# Reshaping a minibinder against a CENP-V/GFA domain-containing protein

The target is a CENP-V/GFA domain-containing protein from Verrucomicrobiota, or possibly one domain of it: MEPDPHSDFHSSETGAPFRDCISCGLPFDHAPETPYLVAKSYRRGECIFEYAICEDCRTSMSREFSRDSRQALNLFFQERVNLSERSSLLSHQYVPAPWIQKCAACEKPRNEAESYSLGGMLLGSDMIYDPYPLCLCGNCEEEIQSLLSPGTKGIWDEFVDTHFDGPPSNLEDLPVKGRPVLF

The starting design is a 91-residue minibinder: MSEMFENFMKGARAQLVRAFKDDPESVEAIRNMSDEDLAELVDELIELAAEDEEYREMMESNPYLRPYFLFDYLYINGPGEEHKEIVRSYR

Predicted starting complex, target first:
């Protein structure tokens, strides 16, 4: 399929752009000046979790994170991802593929990762580039989780428990419990 | 280069409209501002946010992230009258 510029960030459930914030229900087409994040998690090529969250809800949740957790996340993106170098290498490429073809942190090719997540920031029908879109492989997702304080993990776990039931039932050969990724 | 600048400014404009949502005069100014004026506004607001010691330290340690620290600052504290006066001066 020849994707349109943002098809990687369309809902796998509907095949169309996300319509509403998972947290507050804000319809994105009625708030074209509100950025929103789309996150999609894959296992063995199948999208097992997806969500869209408006920037107000996303930042409100992140404000509940501990200072130590926020600092650890900032350091991860500064050092492991090296946002400045990444920006320099990708700054002329305003299509998603170069930004998500490999893990932003460890550079493992996406097509070699058993699990990975994609994160993208949208504004209306447009994608906002840098630092998004980005891909994180499952190992680097686990590294991020290990940086968070217990209180911060609890905030994220509550969000996940509120909005998700678990991976799709057709993911037959994985007893491992998947969870959505914090972006 | 022009496309990269325009893309970044699109995101920044949306974030500032969010931050100033309770002051319609500021919102109108931000919506109508050129990308060049918006970039100057962002720099001025960063300098004002850096008067807070915590934000100054973060901004000095991570210069690439200064606009994002500004948006966080405005989300937490809300824009004050000094911020609104600066925005309105671009009308």
């Amino acid at each position: 399929m020849e994707p349109d510029p943002h098809s990687d960030f369309h809902s796998s459930e509907t095949g169309a752009p996300f319509r509403d914030c998972i947290s507050c229900g804000l319809p994105f087409d009625h708030a074209p000046e509100t950025p929103y994040l789309v996150a999609k998690s894959y296992r063995r090529g199948e999208c097992i979790f997806e969500y869209a969250i408006c920037e107000d809800c996303r930042t409100s949740m992140s404000r509940e994170f501990s200072r130590d957790s926020r600092q650890a996340l900032n350091l991860f993106f500064q050092e492991r991802v090296n946002l400045s170098e990444r920006s320099s290498l990708l700054s002329h490429q305003y299509v998603p593929a170069p930004w998500i073809q490999k893990c932003a942190a460890c550079e493992k090719p996406r097509n070699e990762a058993e699990s990975y997540s994609l994160g993208g920031m949208l504004l209306g029908s447009d994608m906002i580039y840098d630092p998004y879109p980005l891909c994180l492989c499952g190992n680097c997702e686990e590294e991020i989780q290990s940086l968070l304080s217990p209180g911060t993990k609890g905030i994220w776990d509550e969000f996940v428990d509120t909005h998700f039931d678990g991976p799709p039932s057709n993911l037959e050969d994985l007893p491992v419990k998947g969870r959505p990724v914090l972006f | 280069m022009s496309e990269m600048f325009e893309n970044f400014m699109k995101g920044a404009r949306a974030q500032l409209v969010r931050a100033f949502k309770d002051d319609p005069e500021s919102v109108e100014a931000i919506r109508n501002m050129s990308d060049e004026d918006l970039a100057e506004l962002v720099d001025e607001l960063i300098e004002l946010a850096a008067e807070d010691e915590e934000y100054r330290e973060m901004m000095e340690s991570n210069p690439y992230l200064r606009p994002y620290f500004l948006f966080d600052y405005l989300y937490i504290n809300g824009p004050g009258e000094e911020h609104k006066e600066i925005v309105r001066s671009y009308r």

The binder's first helix lies along target loops bearing Pro35, Tyr94 and Leu123 through Tyr129, and reaches the acidic Glu33, Glu55 and Asp56. Its fifth helix meets the target near Leu83, Asp130 and Pro131, and again around Thr59.

All structures and binding effects here are computed and would need experiments to confirm them. Each variant is built on and compared with the parent, the best design so far.

## Glu3Val

Glu3Val is classed as affinity-enhancing in the prediction. In the first helix, the old glutamate and the new valine both rest against target Tyr94. A small hydrophobic side chain plausibly suits that ring better than a carboxylate with no charged partner. The swap is kept.

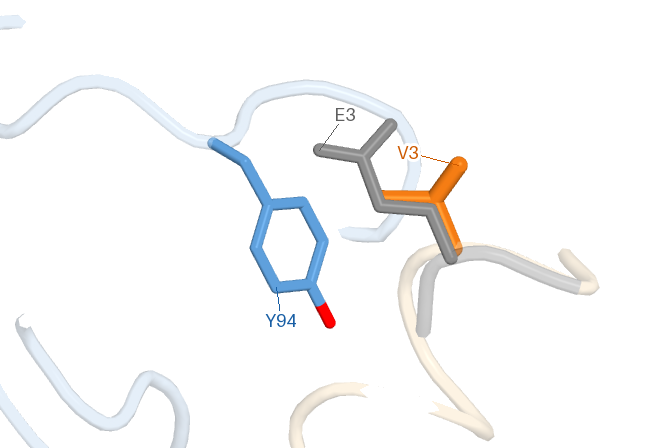
Glu3Val beside target Tyr94, with the old side chain gray, the new one orange and the target blue. The close-ups each come from a single predicted structure, whose polar contacts are dashed; the description keeps to bonds found in a majority of the models.

## Tyr75Arg

Swapping in Tyr75Arg is expected to leave a much weaker binder. The parent's tyrosine, in the fifth helix, lies against target Thr59 and Ser60 and hydrogen-bonds to the Asp56 backbone. The variant cannot be placed reliably on the target, so what arginine does here is unknown. The parent stays.

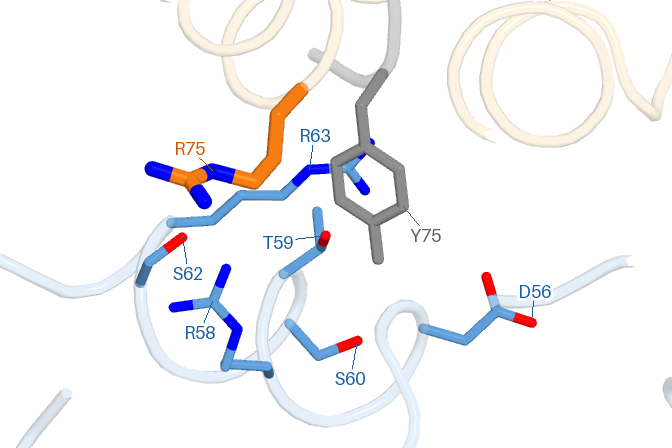
Tyr75Arg among target Asp56, Thr59 and Ser60.

## Asn7Val and Phe69Gln

The forecast for Asn7Val with Phe69Gln is a large setback. Binder Asn7 hydrogen-bonds to the backbone of target Met127 and Tyr129, while Phe69, in the fifth helix, leans on target Asn74. Valine's side chain cannot make those bonds, but with two swaps and no dependable model of the complex, the cause stays open. Neither is kept.

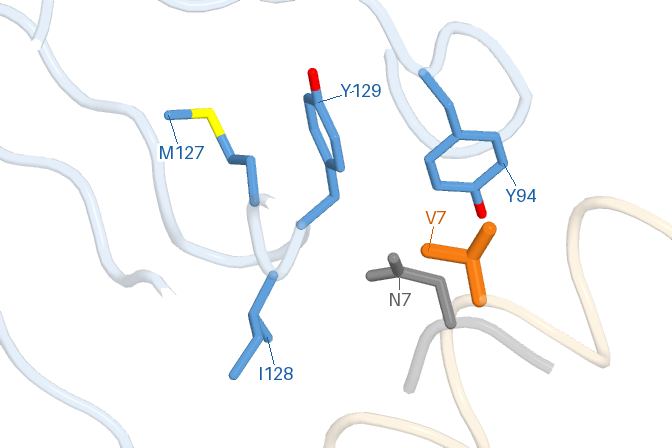
Asn7Val with target Tyr94, Met127, Ile128 and Tyr129.

## Val17Leu, Glu54Val and Leu65Lys

Val17Leu, Glu54Val and Leu65Lys leave a design predicted to bind far more weakly. In the parent, Val17 grazes target Glu33, Glu54 in the fourth helix forms a salt bridge with target Arg67, and Leu65 in the fifth touches target Leu83. No trustworthy binding arrangement emerges. Losing the ion pair or putting a charge into a hydrophobic contact could each contribute. All three are dropped.

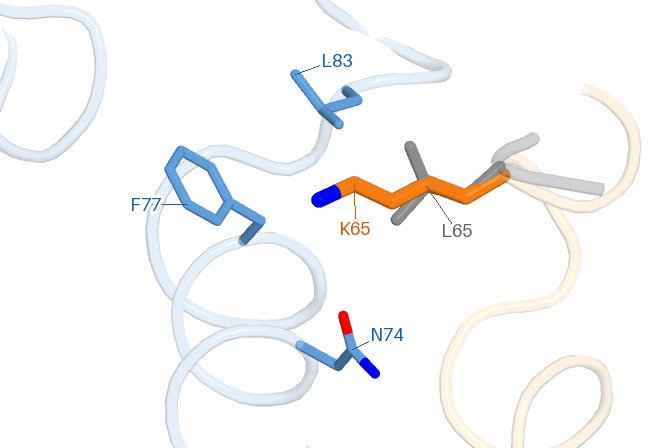
Leu65Lys near target Asn74, Phe77 and Leu83, with the variant overlaid on the parent's pose.

## Lys10His

Predicted binding after Lys10His is far worse than the parent's. Lys10, in the first helix, lays its hydrocarbon stem across target Leu123 and Ile128 and pairs its charged tip with Asp126. The variant's placement is uncertain, but histidine, shorter and mostly neutral, probably cannot do both jobs. Lysine stays.

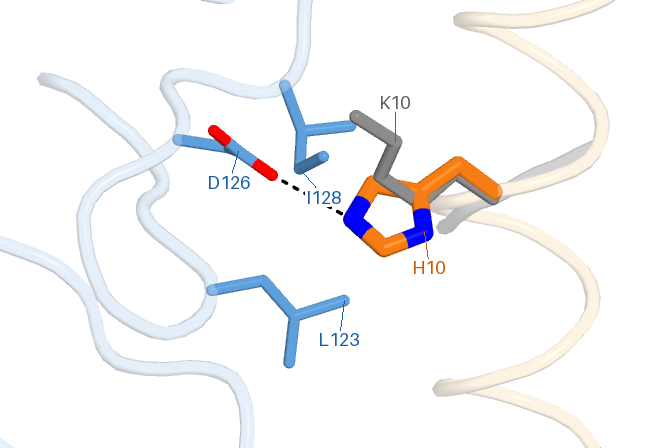
Lys10His with target Leu123, Asp126 and Ile128.

## Phe8His and Tyr64His

Phe8His with Tyr64His is computed to be strongly affinity-enhancing. Binder Phe8 has no consistent partner, whereas His8 hydrogen-bonds to the backbone of target Tyr129 and touches Asp130. In the fifth helix, His64 retains tyrosine's contact with target Leu83 and its hydrogen bond to Asp130, while giving up Ser84 and Ser87.

Elsewhere, binder Arg18 gains a hydrogen bond to target Thr59, and binder Tyr68 loses one to the Asp130 backbone. The new bond from His8 is an attractive explanation, although neither swap is tested alone. Both carry forward.

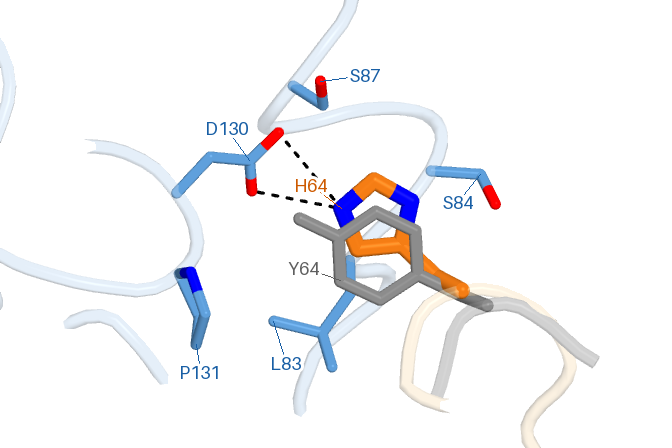
Tyr64His among target Leu83, Ser84, Ser87 and Asp130.

## Lys10Thr and Leu65Ile

Introducing Lys10Thr and Leu65Ile is predicted to weaken binding greatly. The parent's Lys10 pairs with target Asp126, and its Leu65 fits against target Leu83 and Pro131. Threonine cannot supply the salt bridge, and isoleucine's branching may fit less well, though the modelled complex is too uncertain to tell. Both are discarded.

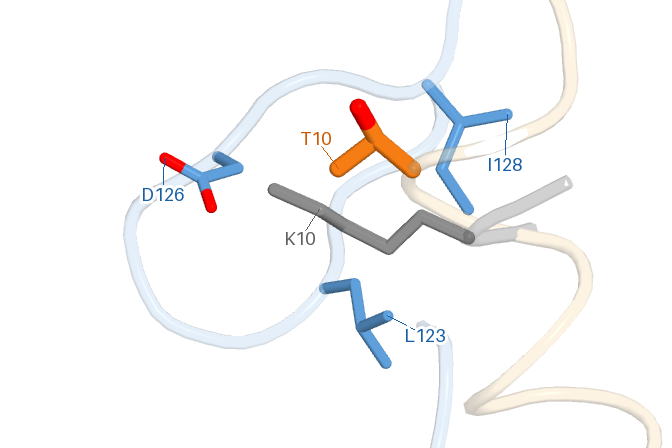
Lys10Thr beside target Leu123, Asp126 and Ile128.

## Asn7Arg and Arg31Glu

Asn7Arg with Arg31Glu amounts to a major predicted setback. Arginine is probably too long to reproduce Asn7's bonds to the target backbone. In the second helix, Arg31Glu reverses a charge that pairs with target Glu33, inviting repulsion. No credible pose is available to check either idea, and the parent stands.

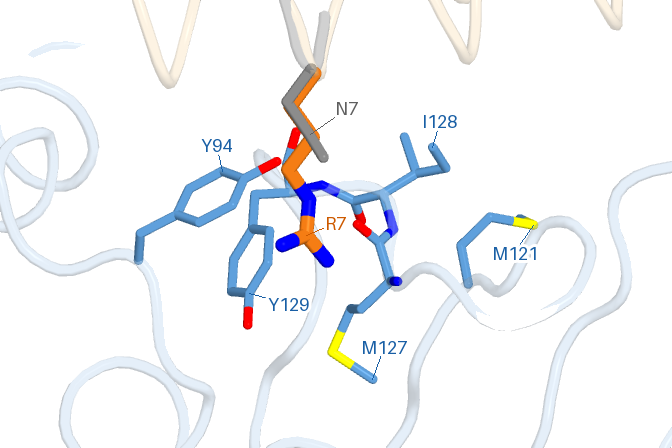
Asn7Arg near target Tyr94, Met127 and Tyr129, with the variant overlaid on the parent's pose.

## Met4Ile

Met4Ile leaves a weaker binder, according to the prediction. In the first helix, methionine reaches target Ser91, Tyr94 and Tyr129, while isoleucine misses Tyr129. Binder Asn7 picks up target Ile128, but binder Arg18 loses its hydrogen bond to Thr59. Methionine's length and flexibility seem useful, and it stays.

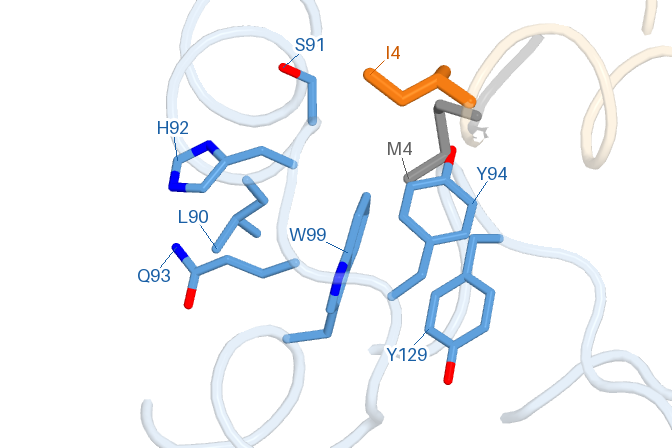
Met4Ile among target Ser91, Tyr94 and Tyr129.

## His8Phe, Gln15Asn and His64Tyr

After His8Phe, Gln15Asn and His64Tyr, modelled binding falls far below the parent's. Phe8 gives up the bond to the target's Tyr129 backbone, while Tyr64 still hydrogen-bonds to target Asp130. In the first helix, Gln15 touches target Pro35 and bonds to Glu55, but the shorter Asn15 only brushes Pro35. Undoing the histidine pair probably explains part of the loss, leaving the share of Gln15Asn unknown. None is kept.

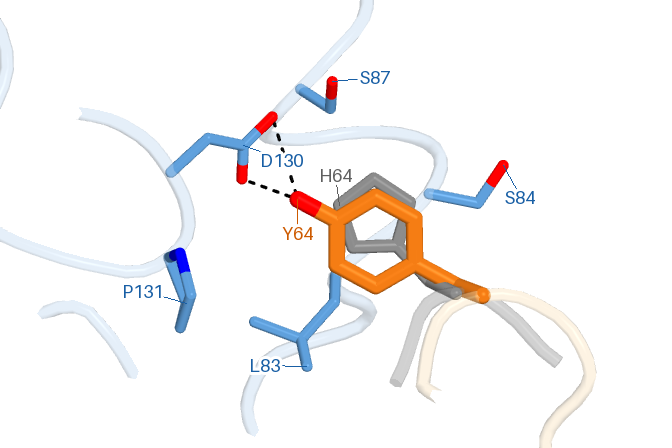
His64Tyr with target Leu83, Ser87 and Asp130.

## Tyr68Phe

Tyr68Phe is classed as affinity-reducing in the prediction. The fifth-helix tyrosine sits against target Pro131, whereas phenylalanine makes no lasting contact. Binder Glu54 also loses a salt bridge to target Arg70, and binder Tyr75 no longer rests on Ser60. The hydroxyl may help seat this helix, even without a hydrogen bond to the target in this parent. Tyrosine stays.

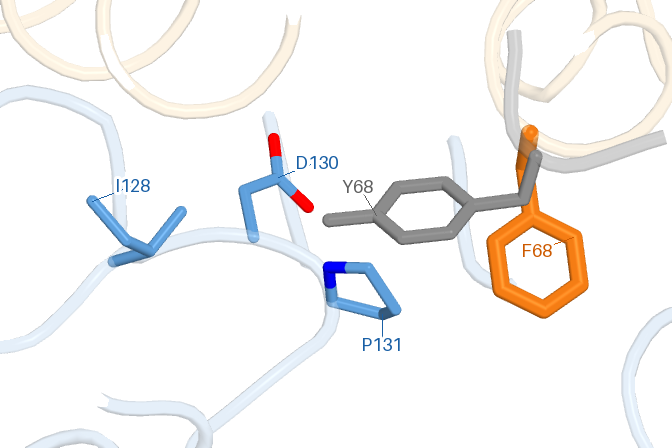
Tyr68Phe near target Ile128, Asp130 and Pro131.

## Tyr75Arg on the histidine-bearing parent

Swapping Tyr75Arg into this parent is expected to give a much weaker binder. Arginine forms a salt bridge with target Glu55, keeps touching Thr59 and makes a backbone hydrogen bond to Arg63. However, it sacrifices tyrosine's bonds to target Asp56 and Ser60 and approaches the like-charged Arg58. Binder Arg18 also loses contacts with target Glu55, Asp56 and Thr59. These costs appear to outweigh the new ion pair, and the swap is dropped.

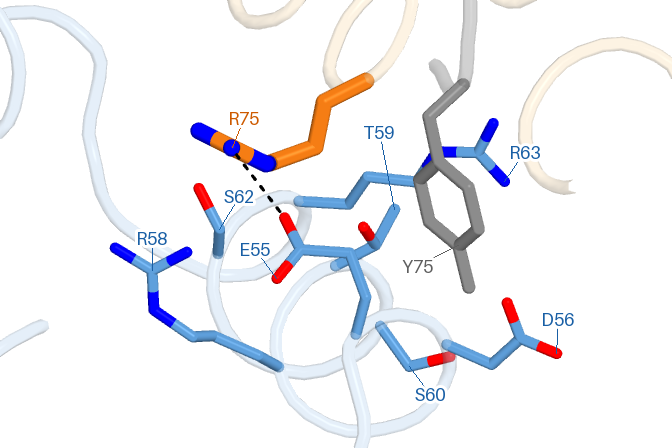
Tyr75Arg among target Glu55, Asp56, Arg58, Thr59 and Ser60.

## Gly11Phe, Val17Lys and Tyr75Arg

Together, Gly11Phe, Val17Lys and Tyr75Arg are a predicted improvement. In the first helix, Gly11 hardly reaches target Ile128, while Phe11 covers a hydrophobic patch of Pro35, Met121 and Ile128. Lys17 turns a glancing contact with target Glu33 into a salt bridge. Arg75 gives up tyrosine's hydrogen bonds, but now pairs with target Asp56 and lies along Glu55 and Thr59 without crowding Arg58.

Nearby packing shifts too: binder Tyr68 gains target Tyr132, for example, and binder Lys10 leaves Ile128. Since Tyr75Arg alone fares badly, its companions may compensate for it or help it settle differently, but no single swap can be credited. All three carry forward.

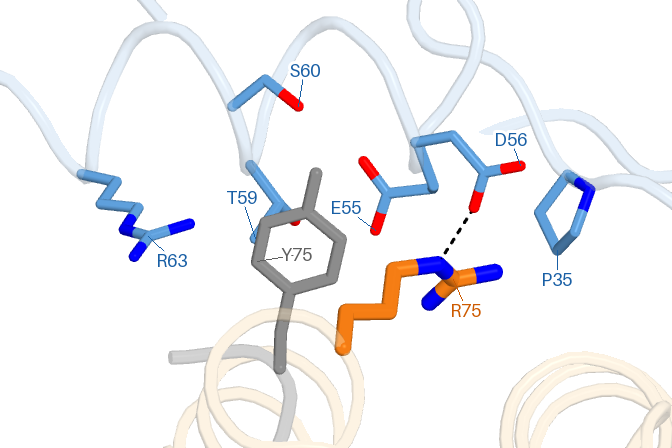
Tyr75Arg with target Glu55, Asp56, Thr59 and Ser60.

## His64Lys

His64Lys leaves a binder predicted to be about as good as the parent. Here histidine only touches target Leu83, a contact that lysine preserves while adding Ser84. The ring seems dispensable in this setting. With no clear gain, His64 stays.

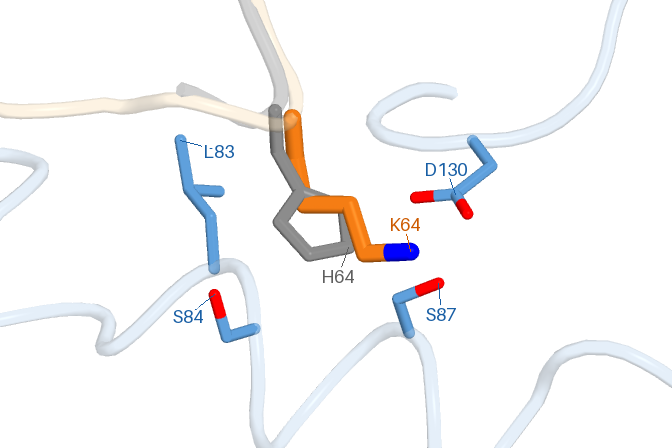
His64Lys beside target Leu83, Ser84, Ser87 and Asp130.

## Lys17Tyr, Arg18Gln and Ile76Trp

Computed binding after Lys17Tyr, Arg18Gln and Ile76Trp is far worse than the parent's. Tyr17 and Gln18 still touch the target but forfeit the salt bridges to its Glu33 and Asp56. In the fifth helix, Ile76 rests on target Thr59 and Arg63, whereas the bulkier tryptophan meets Ser62, Arg63, Phe65 and Arg70.

The binder shifts, its Glu54 gaining a hydrogen bond to target Gln71 and its Asn7 losing the one to Met127. The new contacts apparently cannot repay those lost. None of these swaps is kept.

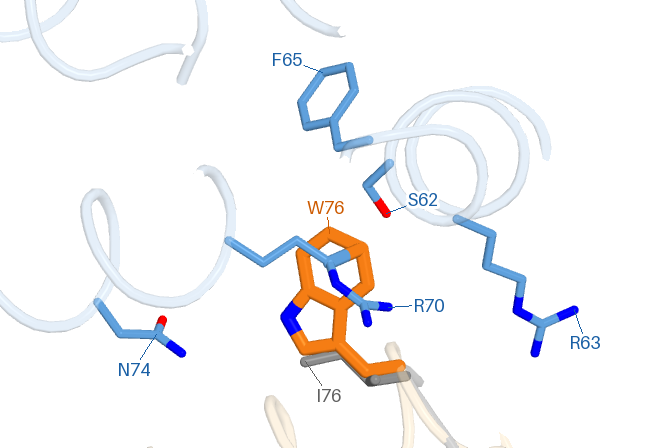
Ile76Trp near target Ser62, Arg63, Phe65 and Arg70, with the parent overlaid on the variant's pose.

## The resulting design and the target's preferences

The best design carries Glu3Val, Phe8His, Gly11Phe, Val17Lys, Tyr64His and Tyr75Arg, and is predicted to bind far better than the start: MSVMFENHMKFARAQLKRAFKDDPESVEAIRNMSDEDLAELVDELIELAAEDEEYREMMESNPHLRPYFLFDYLRINGPGEEHKEIVRSYR

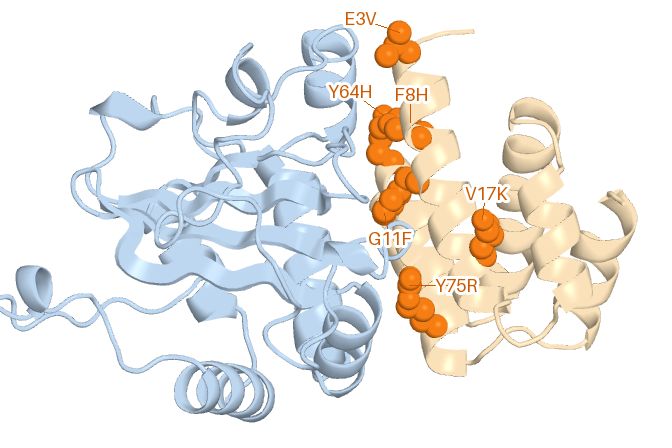
The final complex, with the target pale blue, the binder pale orange and side chains that differ from the start as orange spheres.

The predictions favor a first helix that combines hydrophobic packing with well-placed polar groups. Binder Val3, Met4 and Phe11 cover nonpolar patches, Asn7 and His8 bond to the target's loop backbone, and Gln15 reaches target Glu55. Positive side chains at binder positions 10, 17 and 18 match target Asp126, Glu33 and Asp56, respectively.

In the fifth helix, the favored design keeps Leu65, Tyr68 and Ile76 for packing, while position 64 accepts histidine or lysine. Arginine at 75 is favored only alongside Phe11 and Lys17.

The predictions argue directly against Met4Ile, Lys10His, Tyr68Phe and Tyr75Arg on its own. Less certainly, because those swaps come in groups, they discourage replacing Asn7, putting a charge at position 65, or removing the charges that face the target's acidic residues.